# Shaping a nanobody against a DUF1329 protein

The target is a DUF1329 domain-containing protein from Ktedonobacterales, possibly just one domain of it. Its site consists mostly of loops and is rich in aromatic side chains.

Target sequence: MVYYRVCLQNTIERPWTNMEPVYIGDVPKGLGTPSHYCTVERGKEPFQLEPFRLLNLYGASQFADAQIWQTWLVLGFGSFIYFVPLEEGKPIYYDIGYFWSLYPADDYMLVTSVSNVSCYNQQARQLWKSEWLGYHGVQISDVQAGRVTGMGNYPPFDEPAGQIPFVLSLDTGKII

Starting nanobody: EVQLVESGGGLVQAGGSLRLSCVASGITVERSLLAWYRQPPGNERDWVATIYQDHTLYADSVKGRFTVSRDNAKNTLYLQMNSLEPEDTATYYCWDFFLDIWGQGTLVTVSS

Predicted structure:
């Protein structure tokens, strides 16, 4: 059994500073200092994890998250969702508008943005992207029986009247 | 550094029109979720309009009278205000949701 620990953080220290990072986001010409870091530790025992992967994140993102899912490190940052292979290979990424949250659902990864939901299979292929469901973050509350249930957020923001429920087909991403 | 700078406010008679501008630096307006808010004297800020990609939304109180738009080449957000009423008197702010950054505001006074 392999254990992972994934952290998003503002600074790093040794041994991370000795590692070759994967560069993510709006990478400037001279590189400079990343705005954030994603660190991945791995080991066969939960209390003996070792540095495995470092990602240097460039740009701004009010909302960010990273998880190990299937064979991927899935990272939401800025306007993109990144699928970084745990084995050898290049990251796959998609413009999703602006990242909000990750919602893994067994063989599917659901990703919300400020305006919609997108769905990915185990090969990190986008299966569908929903219509507009809001303007200030989409939240999934449940995925079962082939349905994705959640709330869209509309102006005026941060008020109950602006929260609008939706139900999507898991197969198509269309409102039911 | 990210900045939003509003301009175009002033005194206008009821029934008149005014166009506000919000010039952005450090972000790209084309890729941002941007909104106009207004703060009437002695009151809290109220949402006016939102633009993101090719979608716009308006508060009921301004729908049909105000139009939000942007010019990507000038990196500028606009608010076209028509059929102005005294109740539209407020300081108008532009806002970037992704970074939660506000401009300094521009005062609009609508006289009767």
């Amino acid at each position: 059994m392999v254990y992972y620990r994934v952290c998003l953080q503002n600074t790093i220290e040794r041994p991370w500073t000795n590692m070759e990072p994967v560069y993510i986001g709006d990478v400037p010409k001279g590189l400079g200092t990343p705005s954030h870091y994603c660190t991945v530790e791995r080991g066969k025992e939960p209390f003996q994890l070792e540095p495995f992967r470092l990602l240097n994140l460039y740009g701004a993102s009010q909302f960010a998250d990273a998880q190990i899912w299937q064979t991927w490190l899935v990272l939401g940052f800025g306007s993109f969702i990144y699928f970084v292979p745990l084995e050898e290979g290049k990251p796959i990424y998609y413009d999703i508008g602006y990242f909000w949250s990750l919602y893994p659902a067994d063989d599917y990864m659901l990703v919300t943005s400020v305006s919609n939901v997108s769905c990915y299979n185990q090969q990190a292929r986008q299966l569908w992207k929903s219509e507009w469901l809001g303007y200030h973050g989409v939240q999934i509350s449940d995925v079962q029986a082939g349905r994705v249930t959640g709330m869209g957020n509309y102006p005026p923001f941060d008020e109950p009247a602006g929260q609008i429920p939706f139900v999507l087909s898991l197969d198509t991403g269309k409102i039911i | 550094e990210v900045q939003l700078v509003e301009s175009g406010g002033g005194l206008v008679q009821a029934g008149g029109s005014l166009r506000l501008s919000c010039v952005a630096s450090g972000i790209t307006v084309e890729r941002s979720l941007l909104a106009w808010y207004r703060q009437p004297p002695g009151n809290e800020r109220d949402w006016v309009a939102t633009i993101y990609q090719d979608h716009t939304l308006y508060a009921d109180s301004v729908k049909g009278r105000f139009t939000v738009s942007r010019d990507n080449a000038k990196n500028t957000l606009y608010l076209q205000m028509n059929s102005l009423e005294p109740e539209d008197t407020a300081t108008y702010y532009c806002w970037d949701f992704f970074l939660d950054i506000w401009g300094q505001g521009t005062l609009v006074t609508v006289s009767s």

Numbering runs sequentially along each chain, not by an antibody scheme. The binder's loops, CDR1, CDR2 and CDR3, meet a patch that includes the target's Tyr98, Val114, Trp132, Tyr135, His136 and Phe157. Every structure and effect described here comes from computational prediction, not measurement.

## Round 1

Were the binder to carry aspartate 54 to serine and phenylalanine 97 to tyrosine, how would it fare?

Result: Likely far worse than the starting design, which remains the running best. Asp54 in CDR2 has no lasting contact, while Phe97 in CDR3 rests against the target's Trp100, Val114 and His136. The altered binder cannot be placed reliably. An added hydroxyl may suit that patch poorly, but either substitution could be responsible.

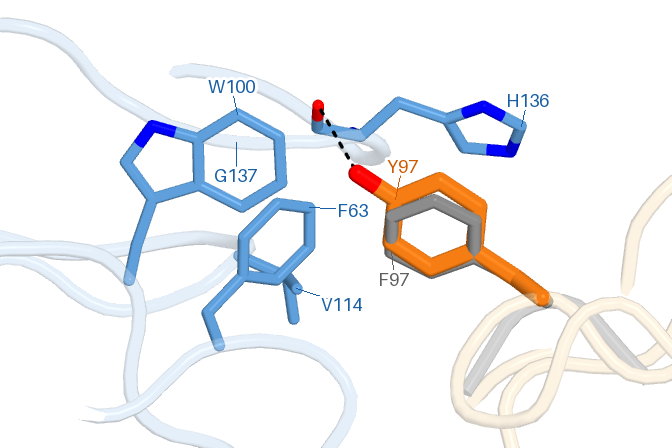
Phenylalanine 97 to tyrosine, with the old side chain gray, the new one orange, and target residues including Trp100, Val114 and His136 blue. Only one of the repeated predictions is pictured each time, with dashes for its possible hydrogen bonds; the description keeps to bonds found in a majority of the models.

## Round 2

Tyrosine 52 to phenylalanine with phenylalanine 98 to isoleucine: keep or toss?

Result: Toss; predicted binding worsens. Tyr52 in CDR2 hydrogen-bonds to the target's Gly97 backbone, and Phe98 in CDR3 lies against the target's Tyr98 and Val114. The pair removes a hydroxyl and an aromatic ring. Either loss might matter, and no dependable bound arrangement emerges.

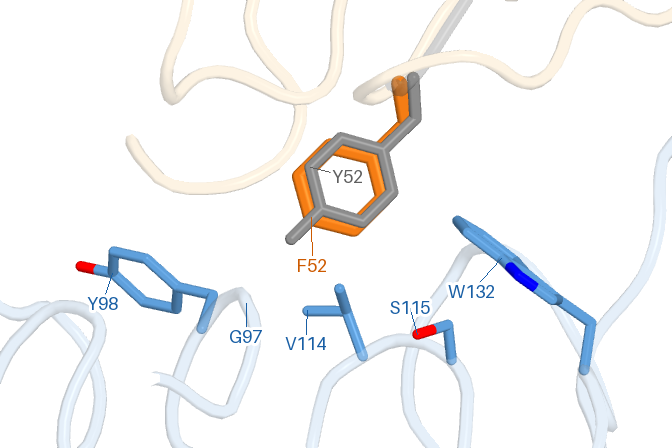
Tyrosine 52 to phenylalanine beside the target's Gly97, Val114 and Trp132.

## Round 3

What would you expect arginine 31 to alanine to do to binding strength, if anything?

Result: Probably nothing. Arg31 in CDR1 only grazes the target's Ser79, and alanine makes no lasting contact. The long, charged side chain seems to contribute little here. The substitution is not carried forward.

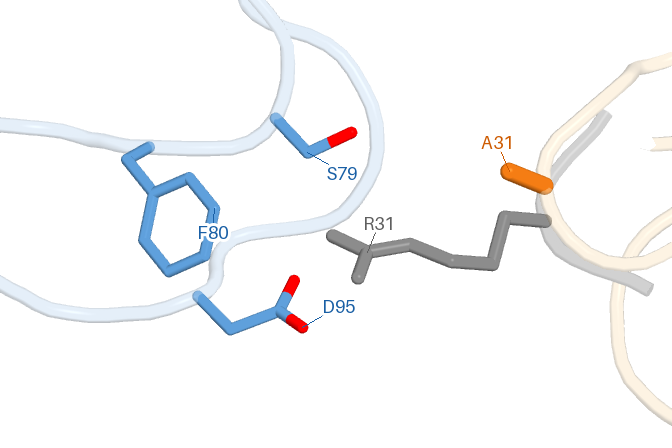
Arginine 31 to alanine near the target's Ser79, Phe80 and Asp95.

## Round 4

With phenylalanine 97 to threonine and phenylalanine 98 to valine, how would the binder compare with the running best?

Result: Likely on par. Thr97 gives up the ring's packing but forms a backbone hydrogen bond to the target's His136. Val98 still touches the target's Tyr98, while losing the hydrogen bond to it and the contact with Val114. The new bond may offset some of these losses. Neither substitution is kept.

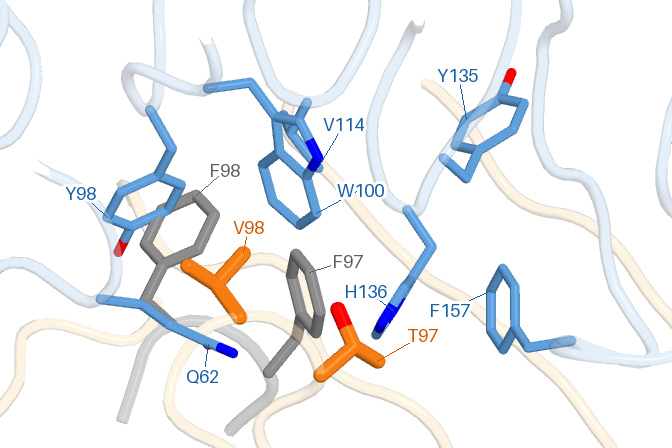
Phenylalanine 97 to threonine and phenylalanine 98 to valine among the target's Tyr98, Trp100, Val114 and His136.

## Round 5

Phenylalanine 97 to isoleucine: keep or toss, binding-wise?

Result: Toss; binding is expected to worsen. Isoleucine replaces the ring lying against the target's Trp100, Val114 and His136, and the binder's placement becomes uncertain. Being hydrophobic is apparently not enough, though there are no reliable new contacts to show why.

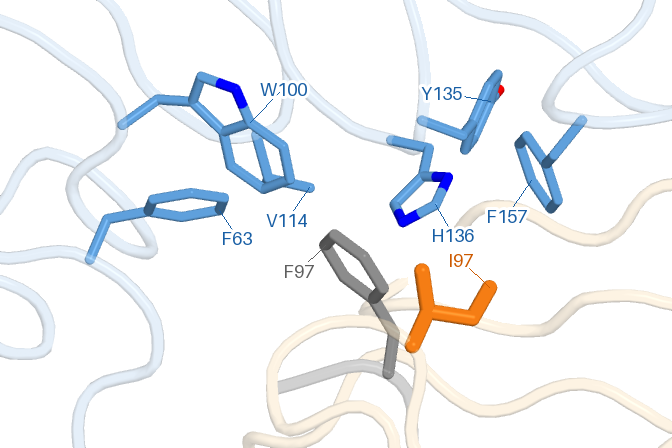
Phenylalanine 97 to isoleucine with the target's Trp100, Val114 and His136.

## Round 6

What, if anything, should phenylalanine 97 to leucine do to the strength of binding?

Result: Probably strengthen it, and this design becomes the running best. Leu97 leaves the target's Trp100 and Val114, stays against His136, and hydrogen-bonds through its backbone to the target's Gln62.

Elsewhere, the binder's His55 gains a hydrogen bond to the target's Tyr135 and Leu99 reaches the target's Ala60, while Tyr52 loses its bond to the target's Gly97. Leucine and isoleucine are the same size, so shape may be what lets the interface settle more favorably.

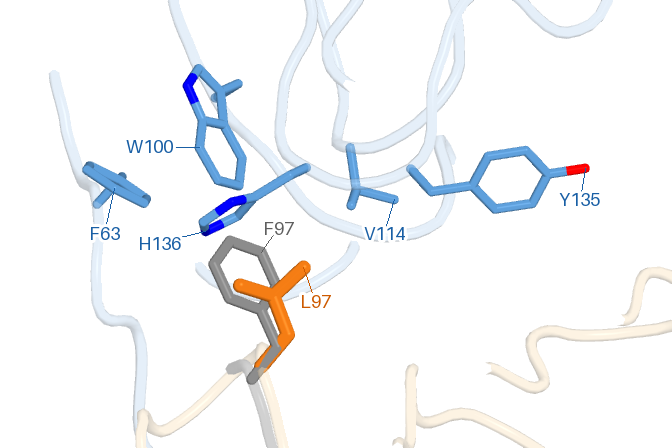
Phenylalanine 97 to leucine with the target's Trp100, Val114, Tyr135 and His136.

## Round 7

Were the binder to carry tryptophan 95 to phenylalanine, how would it fare?

Result: Likely worse than the running best, so Trp95 stays. This CDR3 residue touches the target's Phe157, whereas the smaller phenylalanine finds no steady partner, perhaps for lack of reach. The backbones of the binder's Leu97 and Phe98 also lose their hydrogen bonds to the target's Gln62. Bonds gained to the target's Gly97 and His136 apparently do not compensate.

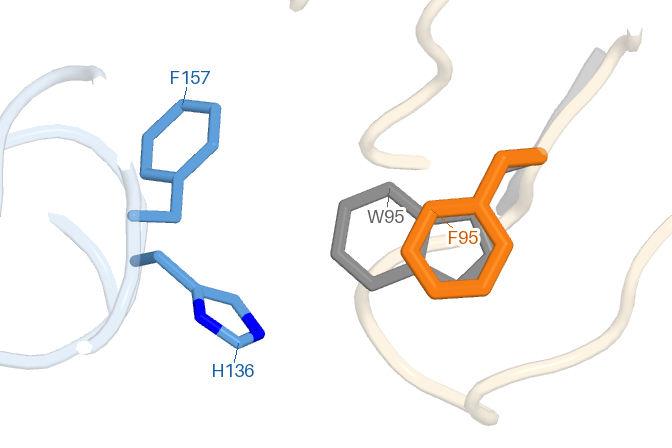
Tryptophan 95 to phenylalanine beside the target's His136 and Phe157.

## Round 8

Aspartate 100 to glutamate: keep or toss?

Result: Toss; predicted binding worsens sharply. Asp100 in CDR3 only brushes the target's Gln62, yet with glutamate the binder finds no convincing position. The charge is unchanged and the side chain is just one carbon longer. So faint a contact does not explain so large an effect.

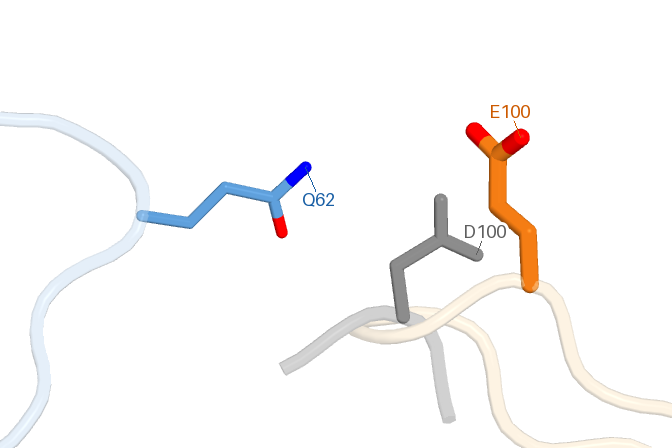
Aspartate 100 to glutamate near the target's Gln62.

## Round 9

What would you expect from leucine 57 to isoleucine together with phenylalanine 98 to valine?

Result: Probably weaker binding, so both are dropped. In CDR2, Ile57 touches the target's Tyr135 and Pro155, as leucine does. Val98 lies against the target's Gln62 and Tyr98, but loses the Val114 contact and the backbone hydrogen bond to Tyr98. The binder's His55 and Leu97 also lose the bonds gained in round 6. The missing ring is a plausible cause, but neither substitution is tested alone.

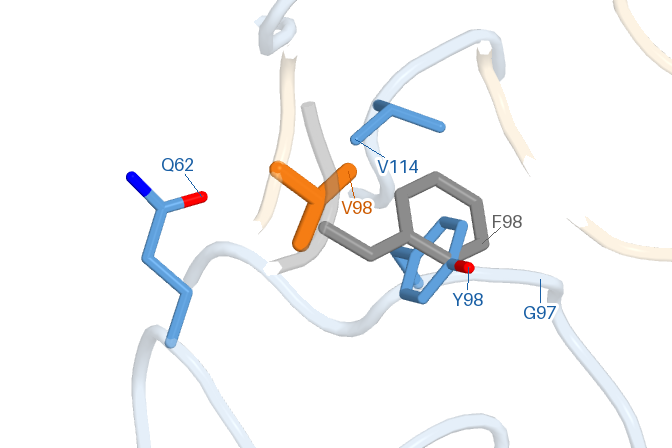
Phenylalanine 98 to valine among the target's Gln62, Gly97, Tyr98 and Val114.

## Round 10

How would a binder carrying glutamine 53 to valine fare against the running best?

Result: Likely far worse, so Gln53 remains. This CDR2 residue leans on the target's Trp132, and with valine no trustworthy complex emerges. Glutamine's length and flat amide may suit the broad indole ring better than a short, branched side chain does.

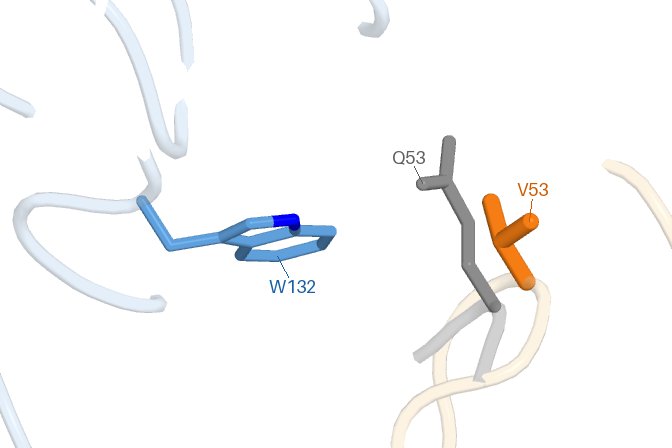
Glutamine 53 to valine beside the target's Trp132.

## Round 11

Histidine 55 to methionine: keep or toss, as far as binding goes?

Result: Toss; modelled binding worsens. His55 in CDR2 both touches and hydrogen-bonds to the target's Trp132 and Tyr135. Methionine preserves the packing without the bonds, which suggests that histidine's polar ring matters. Nearby, the binder's Gln53 and Leu57 lose contact with the target's Trp132 and Pro155, respectively.

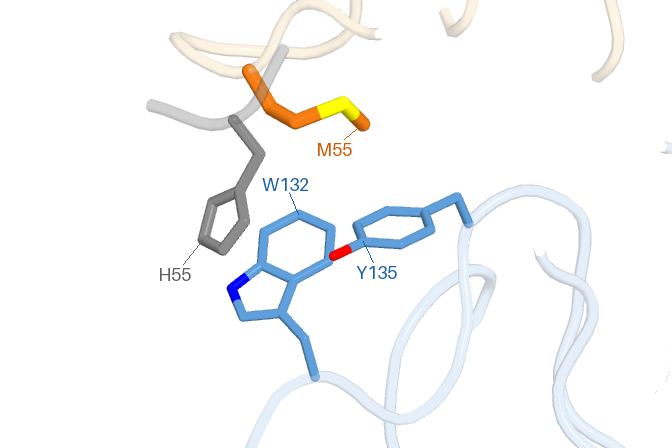
Histidine 55 to methionine with the target's Trp132 and Tyr135.

## Round 12

What should tyrosine 52 to phenylalanine do to binding on its own?

Result: Probably weaken it, so it is set aside. Phe52 keeps tyrosine's contacts with the target's Val114 and Trp132 and adds Gly97. Only the hydroxyl is removed, but its bond to the target's Gly97 is already absent in the running best, so the contacts leave the decline unexplained.

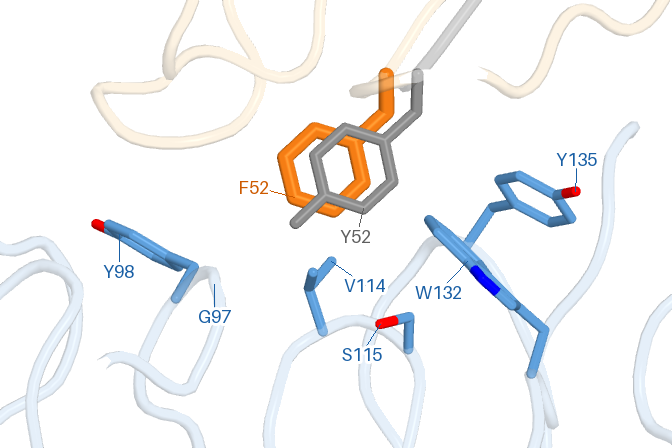
Tyrosine 52 to phenylalanine among the target's Gly97, Val114, Trp132 and Tyr135.

## Round 13

Were the binder to carry tyrosine 52 to glutamate, how would it compare?

Result: Likely far worse, leaving the running best unchanged. The ring that meets the target's Val114 and Trp132 is gone, and the binder has no well-defined placement. Burying a negative charge against these largely nonpolar side chains is presumably costly.

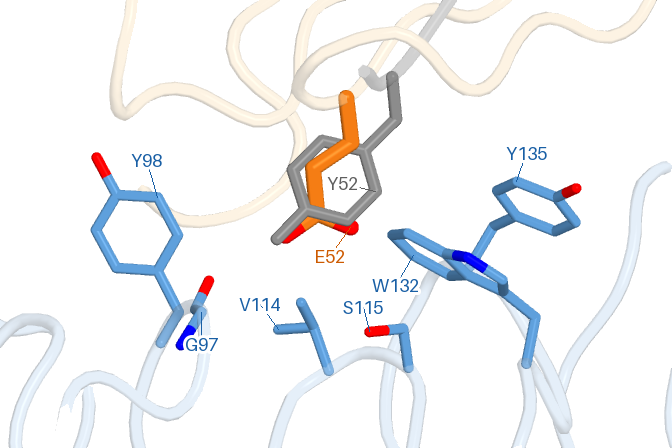
Tyrosine 52 to glutamate among the target's Gly97, Val114, Trp132 and Tyr135.

## Round 14

Tyrosine 52 to leucine: keep or toss?

Result: Toss; binding is predicted to worsen. Leu52 retains the target's Trp132 but trades Val114 for Tyr135. Hydrogen bonds shift too: the binder's His55 and Phe98 lose theirs to the target's Tyr135 and Tyr98, respectively. Taken together, the variants at position 52 suggest that both ring and hydroxyl are useful.

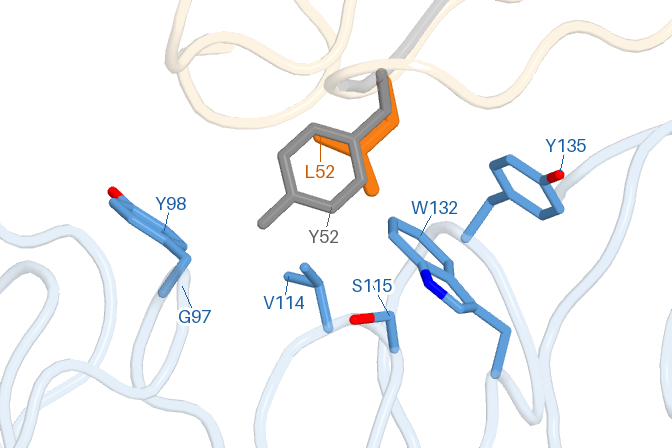
Tyrosine 52 to leucine among the target's Gly97, Val114, Trp132 and Tyr135.

## Round 15

What would you expect leucine 33 to tyrosine with leucine 99 to isoleucine to do to binding?

Result: Probably strengthen it greatly, and both are carried forward. In CDR1, Leu33 touches the target's Tyr135. Tyr33 keeps that contact, hydrogen-bonds to the Tyr135 backbone and reaches the target's Val114. In CDR3, Ile99 meets the target's Ala60, as leucine does.

The binder's framework Trp47 takes over from Trp95 against the target's Phe157. The binder's Phe98 now bonds backbone to backbone with the target's Gln62, while His55 loses its bond to the target's Trp132. Tyrosine's larger ring and hydroxyl offer a plausible explanation, but the two substitutions cannot be credited separately.

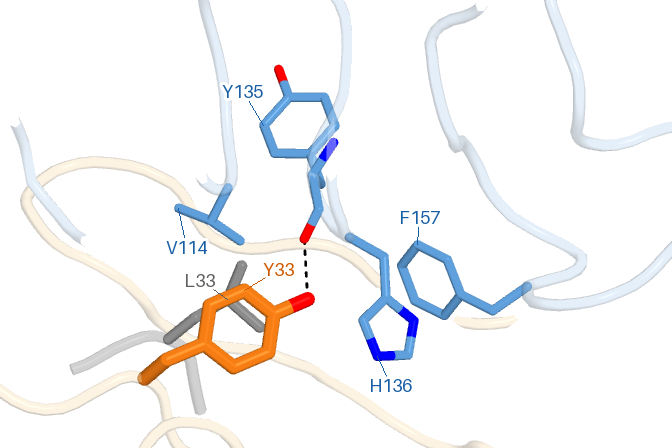
Leucine 33 to tyrosine with the target's Val114, Tyr135, His136 and Phe157.

## What does this target want from a binder?

The overall best design carries leucine 33 to tyrosine, phenylalanine 97 to leucine and leucine 99 to isoleucine. It is predicted to bind far better than the start, with moderate confidence in the modelled interface.

Final nanobody: EVQLVESGGGLVQAGGSLRLSCVASGITVERSYLAWYRQPPGNERDWVATIYQDHTLYADSVKGRFTVSRDNAKNTLYLQMNSLEPEDTATYYCWDLFIDIWGQGTLVTVSS

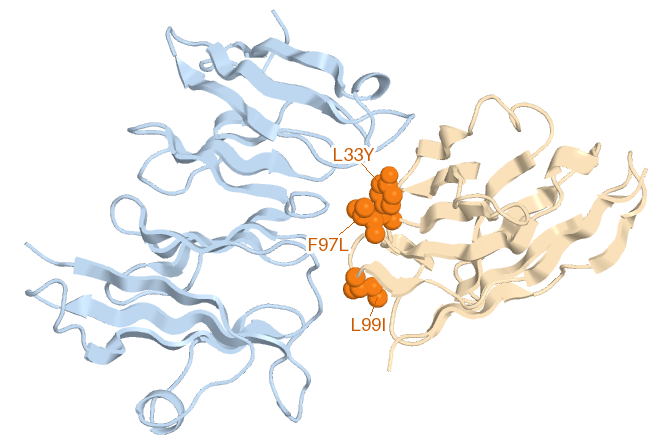
The final complex, with the target pale blue, the binder pale orange and side chains that differ from the start as orange spheres.

The predictions favor rings that can both pack and hydrogen-bond around the target's Val114, Trp132 and Tyr135. The binder supplies Tyr33, His55 and Tyr52, which again bonds to the target's Gly97 backbone in the final design. The binder's Gln53, Leu57 and Trp47 extend this surface from the target's Trp132 to Pro155 and Phe157.

In CDR3, they favor a large ring at position 95 and leucine at 97, both against the target's His136, with the backbones of Leu97 and Phe98 bonded to the target's Gln62. The binder's Arg31 appears dispensable.

They disfavor phenylalanine, leucine and especially glutamate at binder position 52, along with valine at 53, methionine at 55, phenylalanine at 95, isoleucine at 97 and glutamate at 100. Several of these look conservative, so chemical similarity alone is a poor guide at this site.